Interviewer: The target is mycoredoxin: MSIASIDTYTPAAGSVTMFSTGWCGYCKRLKSQLDAQGIAYTEVNIEEVDGTAELVASVNGGNQTVPTLIFPDGSTATNPSAREVSERIG

The starting antibody Fv, numbered sequentially along each chain, is: VH: EVQLVQSGAEVKKPGSSVKVSCKASGGSFSNYAYSWVRQAPGQGLEWMGVINLALGRTNYAQKFQGRVTITADESTSTAYMELSSLRSEDTAVYYCARGRTPTYLFDALAYWGQGTLVTVSS VL: NFMLTQPHSVSESPGKTVTISCTRSSGDIAYFFVQWYQQRPGSAPTTVIYDDDERPSGVPDRFSGSIDSSSNSASLTISGLKTEDEADYYCQSLDTDLKQWVFGGGTKLTVL

Predicted structure:
Amino acid sequence: MSIASIDTYTPAAGSVTMFSTGWCGYCKRLKSQLDAQGIAYTEVNIEEVDGTAELVASVNGGNQTVPTLIFPDGSTATNPSAREVSERIG
Amino acid sequence: EVQLVQSGAEVKKPGSSVKVSCKASGGSFSNYAYSWVRQAPGQGLEWMGVINLALGRTNYAQKFQGRVTITADESTSTAYMELSSLRSEDTAVYYCARGRTPTYLFDALAYWGQGTLVTVSS
Amino acid sequence: NFMLTQPHSVSESPGKTVTISCTRSSGDIAYFFVQWYQQRPGSAPTTVIYDDDERPSGVPDRFSGSIDSSSNSASLTISGLKTEDEADYYCQSLDTDLKQWVFGGGTKLTVL
Repeated sequence: MSIASIDTYTPAAGSVTMFSTGWCGYCKRLKSQLDAQGIAYTEVNIEEVDGTAELVASVNGGNQTVPTLIFPDGSTATNPSAREVSERIG
Repeated sequence: EVQLVQSGAEVKKPGSSVKVSCKASGGSFSNYAYSWVRQAPGQGLEWMGVINLALGRTNYAQKFQGRVTITADESTSTAYMELSSLRSEDTAVYYCARGRTPTYLFDALAYWGQGTLVTVSS
Repeated sequence: NFMLTQPHSVSESPGKTVTISCTRSSGDIAYFFVQWYQQRPGSAPTTVIYDDDERPSGVPDRFSGSIDSSSNSASLTISGLKTEDEADYYCQSLDTDLKQWVFGGGTKLTVL
């Protein structure tokens, strides 16, 4: 069992970590918007990476809701817009 | 309050160029996206391109690629649009518009200039 | 690339509700935010809806935006119509392949 924590997935300044699944419509929407704006992100599929589904649930009241993001300051957001992402990393 | 004030109307001959200015006041200049949108008489809105100086990025609509140049001067808080090889169908009102979110490129057009009429006739 | 198709004109009486559609010809409209702009005669456009359904400060709550994924369309709904709502309305969405904004053809709203 791998140990998953916010600290492990906290990204470098100017980028975000996105937890997703391969079929998530909201995740595809956010990725499309981040790509259009040129906002850097690292995608982590919670169905493929052990411990990450539990990590996502821990910041979502027990639900494995995606997309869930971690910002460079260690804070999280669930299903934010690309505008909200830009405002928080800027 | 954010205000965008554009340069005055121009009459141009076919084959020439026009450069329209858009002076911003009431906020930071370099962090926001400045788009140019034109509207021919009786027609709809047509997006031409965008600049964001802080991002170092400029994008043009495919239709205008090669004829349009969008620039900005931080020291005067002024964006510019230059359209070359003018034709009669380039007769339009040209608007500048500013985004609402710092460091965003493709943003909702929150603040609009008053428009600049460019008439292309022989 | 794609087109955004709007009805050329719509009309309705004061106090009633009108809906203006904006249909995207290809690509999923839900993936890219839709804006709505109002343009009164002789004036520059103003934003009435951004990010599908958000209202800028100062825009009354009788203006609302929505997305219908099944028809691949966005809608602007104006309830409690007033004569000052008579204007041209444009939708806007992003072409990510060409990296450019696209406007719909515009809808003239007449308040009779």

Designer: All structures and outcomes here are computed predictions, not measurements.

Interviewer: The first trial pairs VH Arg57→Asn with VH Arg100→Leu. Arg57 hydrogen-bonds to the backbone of target Gln37, and Arg100 sits near target Arg83. Does binding go down?

Designer: No, predicted binding goes up, and this becomes the current lead. Asn57 makes no steady contact, while Leu100 rests against target Arg83. Relieving repulsion between two arginines may explain it, though neither mutation is isolated.

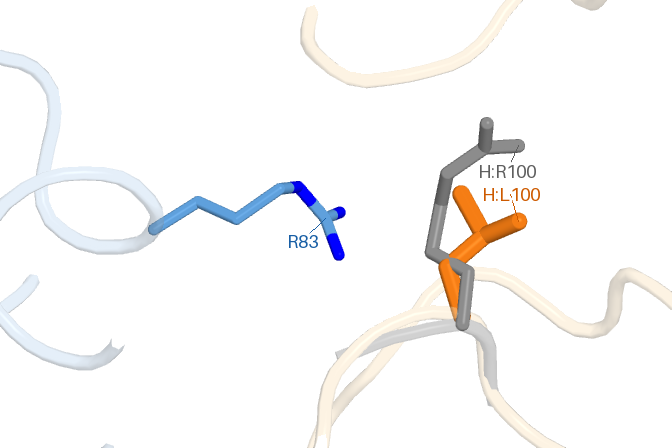
VH Arg100→Leu beside target Arg83, with the old side chain gray, the new one orange and the target blue. These views use one predicted model apiece and draw its polar contacts as dashes; a bond that most other predictions lack is treated as absent in the text.

Interviewer: VH Phe106 hydrogen-bonds through its backbone to target Gln37, and VH Asp107 forms a salt bridge with target Arg83. Are Phe106→Met and Asp107→Glu together a help, a hindrance or neither?

Designer: A large predicted hindrance. No reliable bound arrangement emerges. Glutamate keeps the charge but may reach too far, or the aromatic ring may matter.

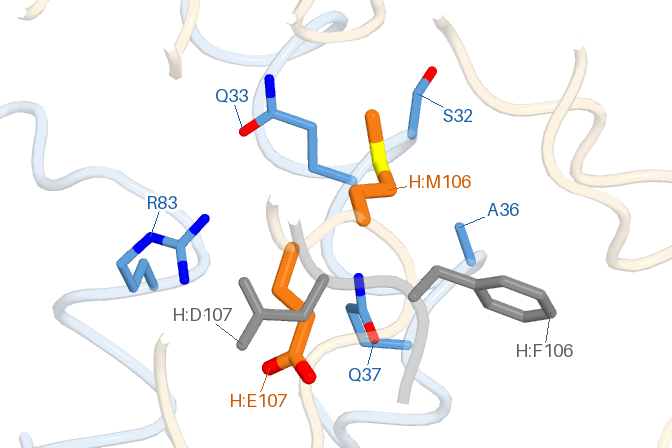
VH Phe106→Met and Asp107→Glu overlaid on the earlier pose, near target Gln33, Gln37 and Arg83.

Interviewer: Next come VH Asn57→Arg and VL Phe32→Pro. Neither old residue touches the target steadily in the current lead. Does affinity move up or down?

Designer: Up, in the prediction, and both are carried forward. The restored Arg57 only grazes target Gln37. Pro32 nestles against target Ser32 and Gln33, its backbone hydrogen-bonding to the latter. A backbone bond to target Arg29 also passes from VL Ala30 to VL Asp51. Proline may help shape the loop, but either mutation could be responsible.

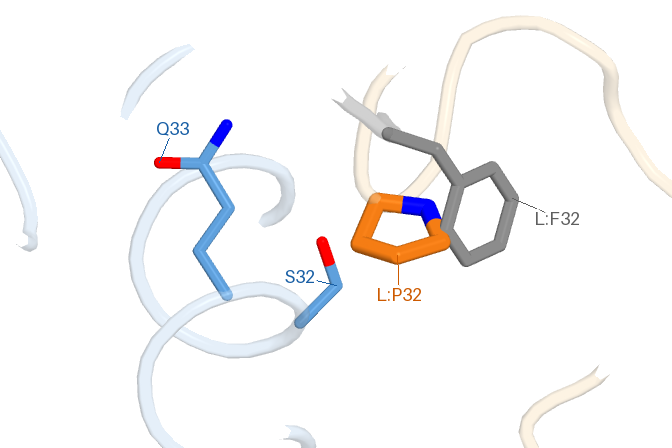
VL Phe32→Pro with target Ser32 and Gln33.

Interviewer: VH Tyr104 lies against target Gln37, Ala82, Arg83 and Ser86 and hydrogen-bonds to Arg83's backbone. The backbone of VH Leu105 bonds to Gln37. Is Tyr104→Asn with Leu105→Tyr bad news?

Designer: Yes, modelled binding suffers badly, and the antibody cannot be placed with confidence. Asparagine is probably too small to replace the ring, though added bulk at 105 could contribute.

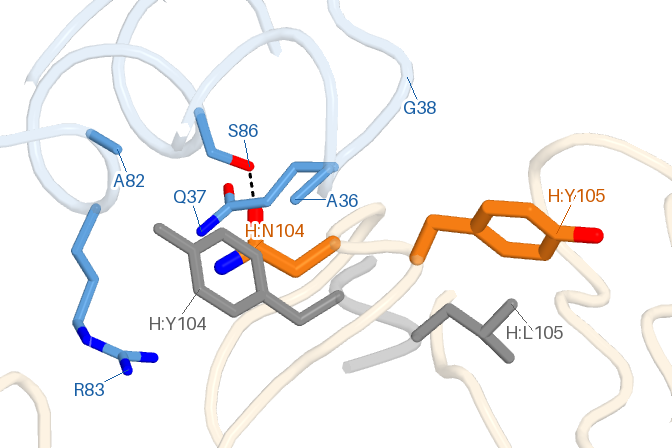
VH Tyr104→Asn and Leu105→Tyr near target Gln37, Ala82, Arg83 and Ser86.

Interviewer: Is VH Tyr104→Pro alone, replacing that same ring and hydrogen bond, a gain-of-affinity mutation?

Designer: No, it sharply reduces predicted affinity, leaving no dependable pose. Proline lacks the ring's reach and hydroxyl, and may also distort CDR-H3.

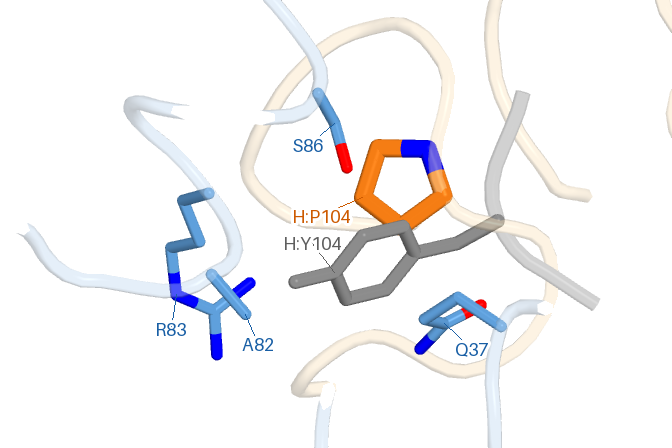
VH Tyr104→Pro with target Gln37, Ala82, Arg83 and Ser86.

Interviewer: Suppose VH Tyr104→Glu, at that same patch, accompanies VL Pro32→Gly, where proline touches target Ser32 and Gln33. Does binding go down?

Designer: Yes, it is predicted to drop steeply, and the binding position becomes uncertain. A charged group probably suits the tyrosine's site poorly, but this pair cannot apportion the blame.

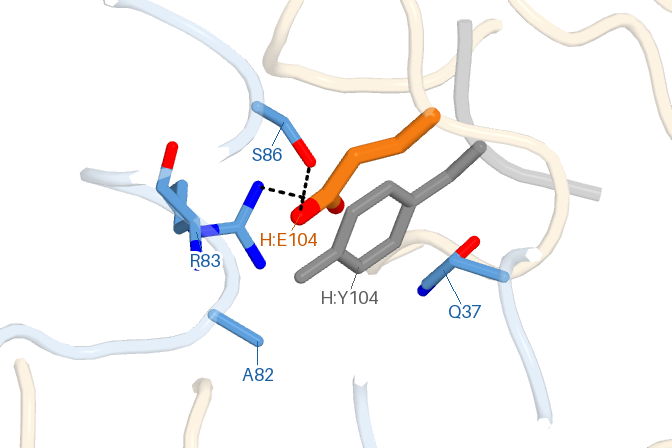
VH Tyr104→Glu with target Gln37, Ala82, Arg83 and Ser86.

Interviewer: What is your verdict on VL Pro32→Gly alone, again beside target Ser32 and Gln33: help, hindrance or neither?

Designer: Neither, really. Predicted binding is similar, and the current lead keeps proline. Gly32 has no lasting contact, while VL Phe33 now meets target Ala82. Proline's contacts seem dispensable, which points to VH Tyr104→Glu as the previous trial's problem.

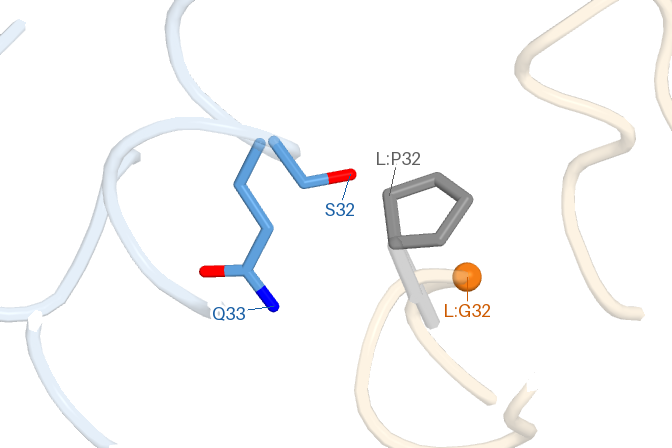
VL Pro32→Gly with target Ser32 and Gln33.

Interviewer: VH Asp107 forms a salt bridge with target Arg83, as VL Asp52 does with target Arg29. Do Asp107→Gln and Asp52→Gln together push affinity up or down?

Designer: Far down, as computed. Gln107 loses steady contact, and Gln52 merely brushes target Arg29 and Gln33. Target Arg83 also loses VH Leu100, VL Tyr50 and its salt bridge with VL Asp51. Neutral amides apparently cannot hold this network together.

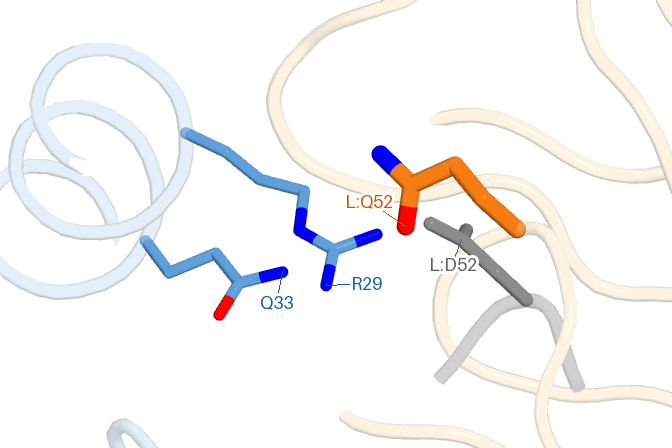
VL Asp52→Gln with target Arg29 and Gln33.

Interviewer: VL Tyr31 lies across target Lys28, Arg29 and Ser32. Is Tyr31→Ser bad news?

Designer: Yes, predicted binding suffers greatly. Ser31 hydrogen-bonds to target Ser32, but VL Pro32 stops packing there. One small polar contact seems a poor exchange for a ring covering the long lysine and arginine side chains.

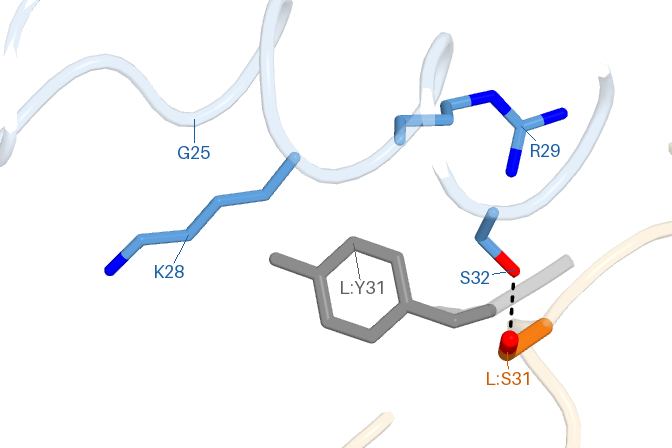
VL Tyr31→Ser with target Gly25, Lys28, Arg29 and Ser32.

Interviewer: At that same site, VL Tyr31→Trp comes with VL Asp51→Ile. Asp51 has a salt bridge to target Arg83 and a backbone bond to target Arg29. Does the pair gain affinity?

Designer: No, expected affinity falls heavily, with no convincing complex. Tryptophan may crowd the target helix, and isoleucine cannot pair with arginine's charge. Either could account for it.

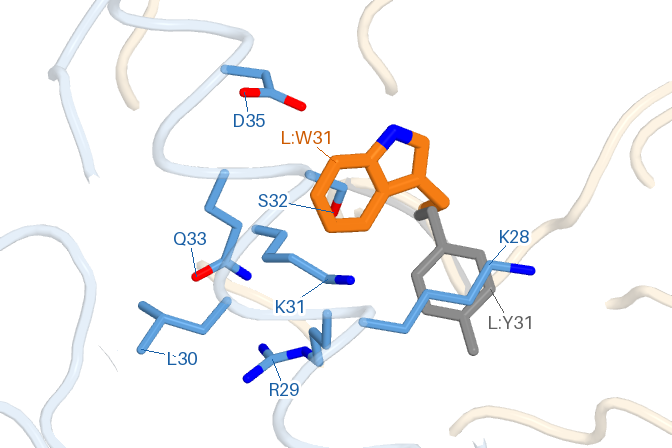
VL Tyr31→Trp overlaid on the earlier pose, near target Lys28, Arg29 and Ser32.

Interviewer: If VH Tyr104→Ser replaces the ring against target Gln37, Ala82, Arg83 and Ser86, does binding go down?

Designer: Yes, modelled binding drops a long way, and no trustworthy pose remains. Serine retains a hydroxyl, but that appears insufficient without the ring's length and surface.

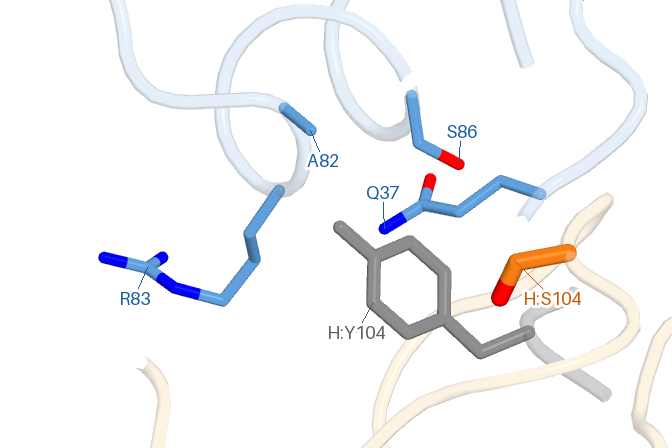
VH Tyr104→Ser with target Gln37, Ala82, Arg83 and Ser86.

Interviewer: VH Thr101 hydrogen-bonds to target Arg83, and VH Phe106 has its backbone bond to target Gln37. Does Thr101→Gln with Phe106→Leu help, hinder or do neither?

Designer: It greatly hinders predicted binding. Yet both bonds survive, Gln101 leans on Arg83, and VL Lys99 gains a bond to the backbone of target Asp35. These contacts don't explain the loss.

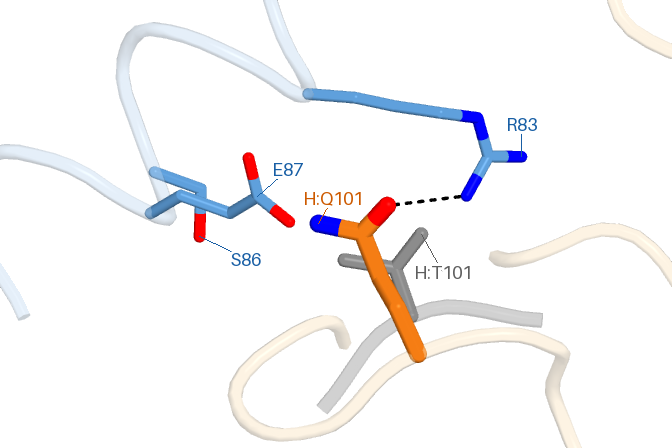
VH Thr101→Gln with target Arg83, Ser86 and Glu87.

Interviewer: VH Leu100 rests against target Arg83. Which way does Leu100→Glu push affinity?

Designer: Neither direction, the prediction suggests, so leucine stays. Glu100 finds no stable partner. Since hydrophobic and acidic residues fare alike, avoiding positive charge here probably matters more than making contact.

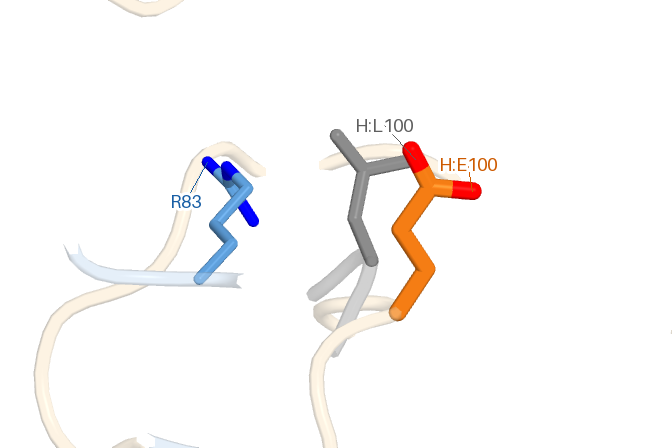
VH Leu100→Glu with target Arg83.

Interviewer: Now VH Phe106→Leu comes with VL Phe33→Arg. Phe106's backbone bonds to target Gln37, and Phe33 sits against target Gln33. Is that bad news?

Designer: Yes, computed binding is much weaker. Leu106 keeps the bond and presses against target Ala36 and Gln37, while Arg33 scarcely reaches target Ser81. VH Leu100 loses its packing with target Arg83, as does VL Tyr31 with target Lys28. Another positive charge may be unwelcome among the target's arginines. Leu106 is also suspect, appearing in two poor variants, but never alone.

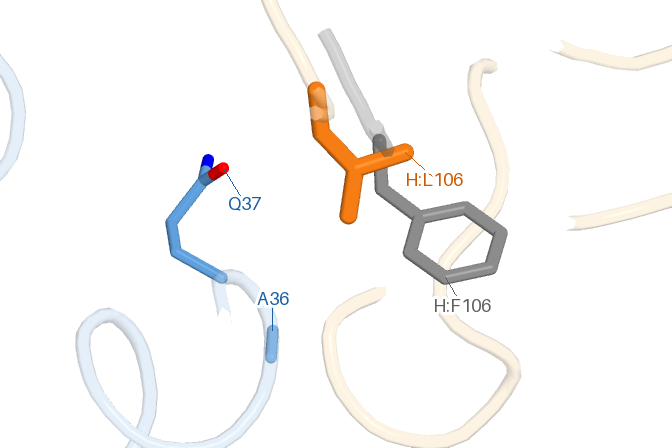
VH Phe106→Leu with target Ala36 and Gln37.

Interviewer: Is VL Phe33→Ser, removing that ring from beside target Gln33, a gain-of-affinity mutation?

Designer: Yes, predicted affinity improves, making this the current lead. Ser33 only skims Gln33, so direct contacts offer no explanation. A smaller residue may let its neighbours settle better.

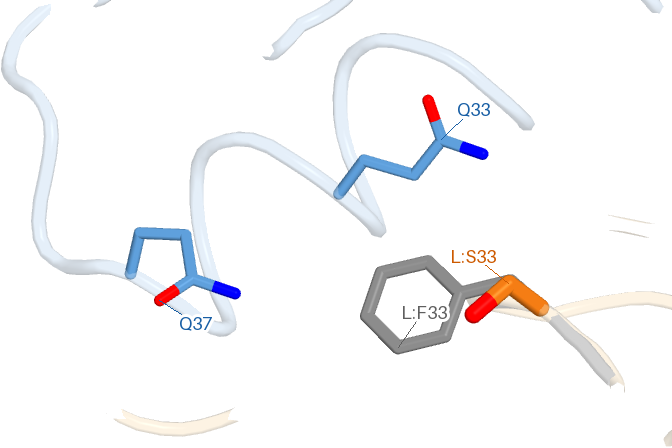
VL Phe33→Ser with target Gln33 and Gln37.

Interviewer: VL Asp51 still pairs with target Arg83 and bonds through its backbone to target Arg29. With Asp51→Glu, does binding go down?

Designer: Yes, predicted binding drops sharply. Glu51 keeps both interactions and even adds packing against Arg83, so the contacts don't account for it. The extra methylene may strain the arrangement.

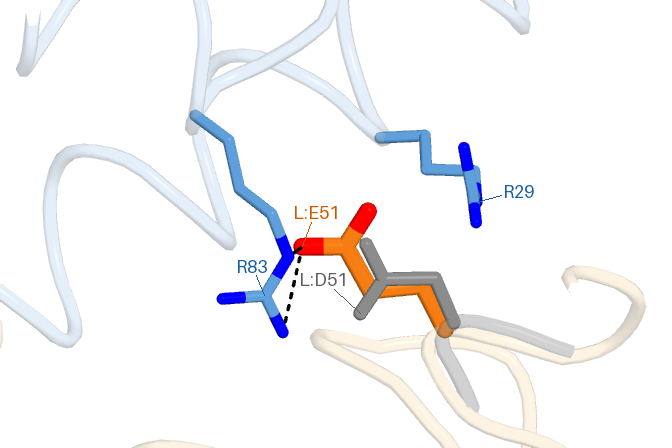
VL Asp51→Glu with target Arg29 and Arg83.

Interviewer: Which variant ranks highest overall?

Designer: The one carrying VH Arg100→Leu, VL Phe32→Pro and VL Phe33→Ser, with VH Arg57 as at the start. It is predicted to bind far better than the starting design, with a confidently modelled interface.

Its sequence is: VH: EVQLVQSGAEVKKPGSSVKVSCKASGGSFSNYAYSWVRQAPGQGLEWMGVINLALGRTNYAQKFQGRVTITADESTSTAYMELSSLRSEDTAVYYCARGLTPTYLFDALAYWGQGTLVTVSS VL: NFMLTQPHSVSESPGKTVTISCTRSSGDIAYPSVQWYQQRPGSAPTTVIYDDDERPSGVPDRFSGSIDSSSNSASLTISGLKTEDEADYYCQSLDTDLKQWVFGGGTKLTVL

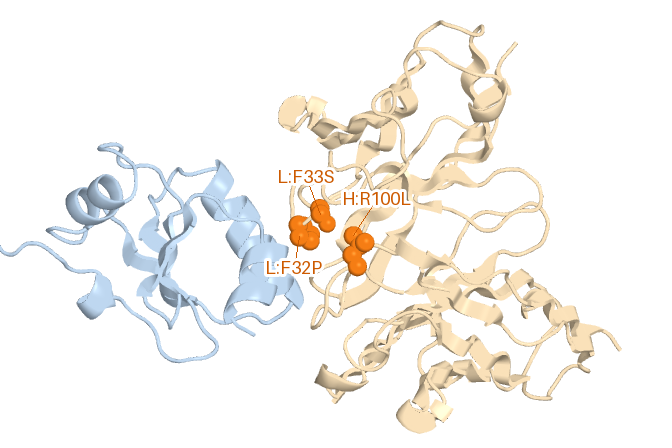
The whole final complex, with the target pale blue, the binder pale orange and side chains differing from the start as orange spheres.

Interviewer: What does this target want from a binder?

Designer: The predictions favor two tyrosines against its helices: VH Tyr104 across target Gln37, Ala82, Arg83 and Ser86, and VL Tyr31 across target Lys28, Arg29 and Ser32. They also favor short acidic side chains facing its arginines, with VH Asp107 and VL Asp51 at Arg83 and VL Asp52 at Arg29.

Around these, VH Thr101 and VL Tyr50 support target Arg83, VH Thr103 hydrogen-bonds to target Ser86, and the backbones of VH Leu105 and Phe106 hold target Gln37. Proline or glycine suits VL 32, serine suits VL 33, and leucine or glutamate suits VH 100.

They argue against shrinking either key tyrosine or lengthening VL Asp51, even with its charge preserved. Less directly, paired mutations suggest keeping VH Phe106, leaving the aspartates charged and avoiding positive charge near target Arg83.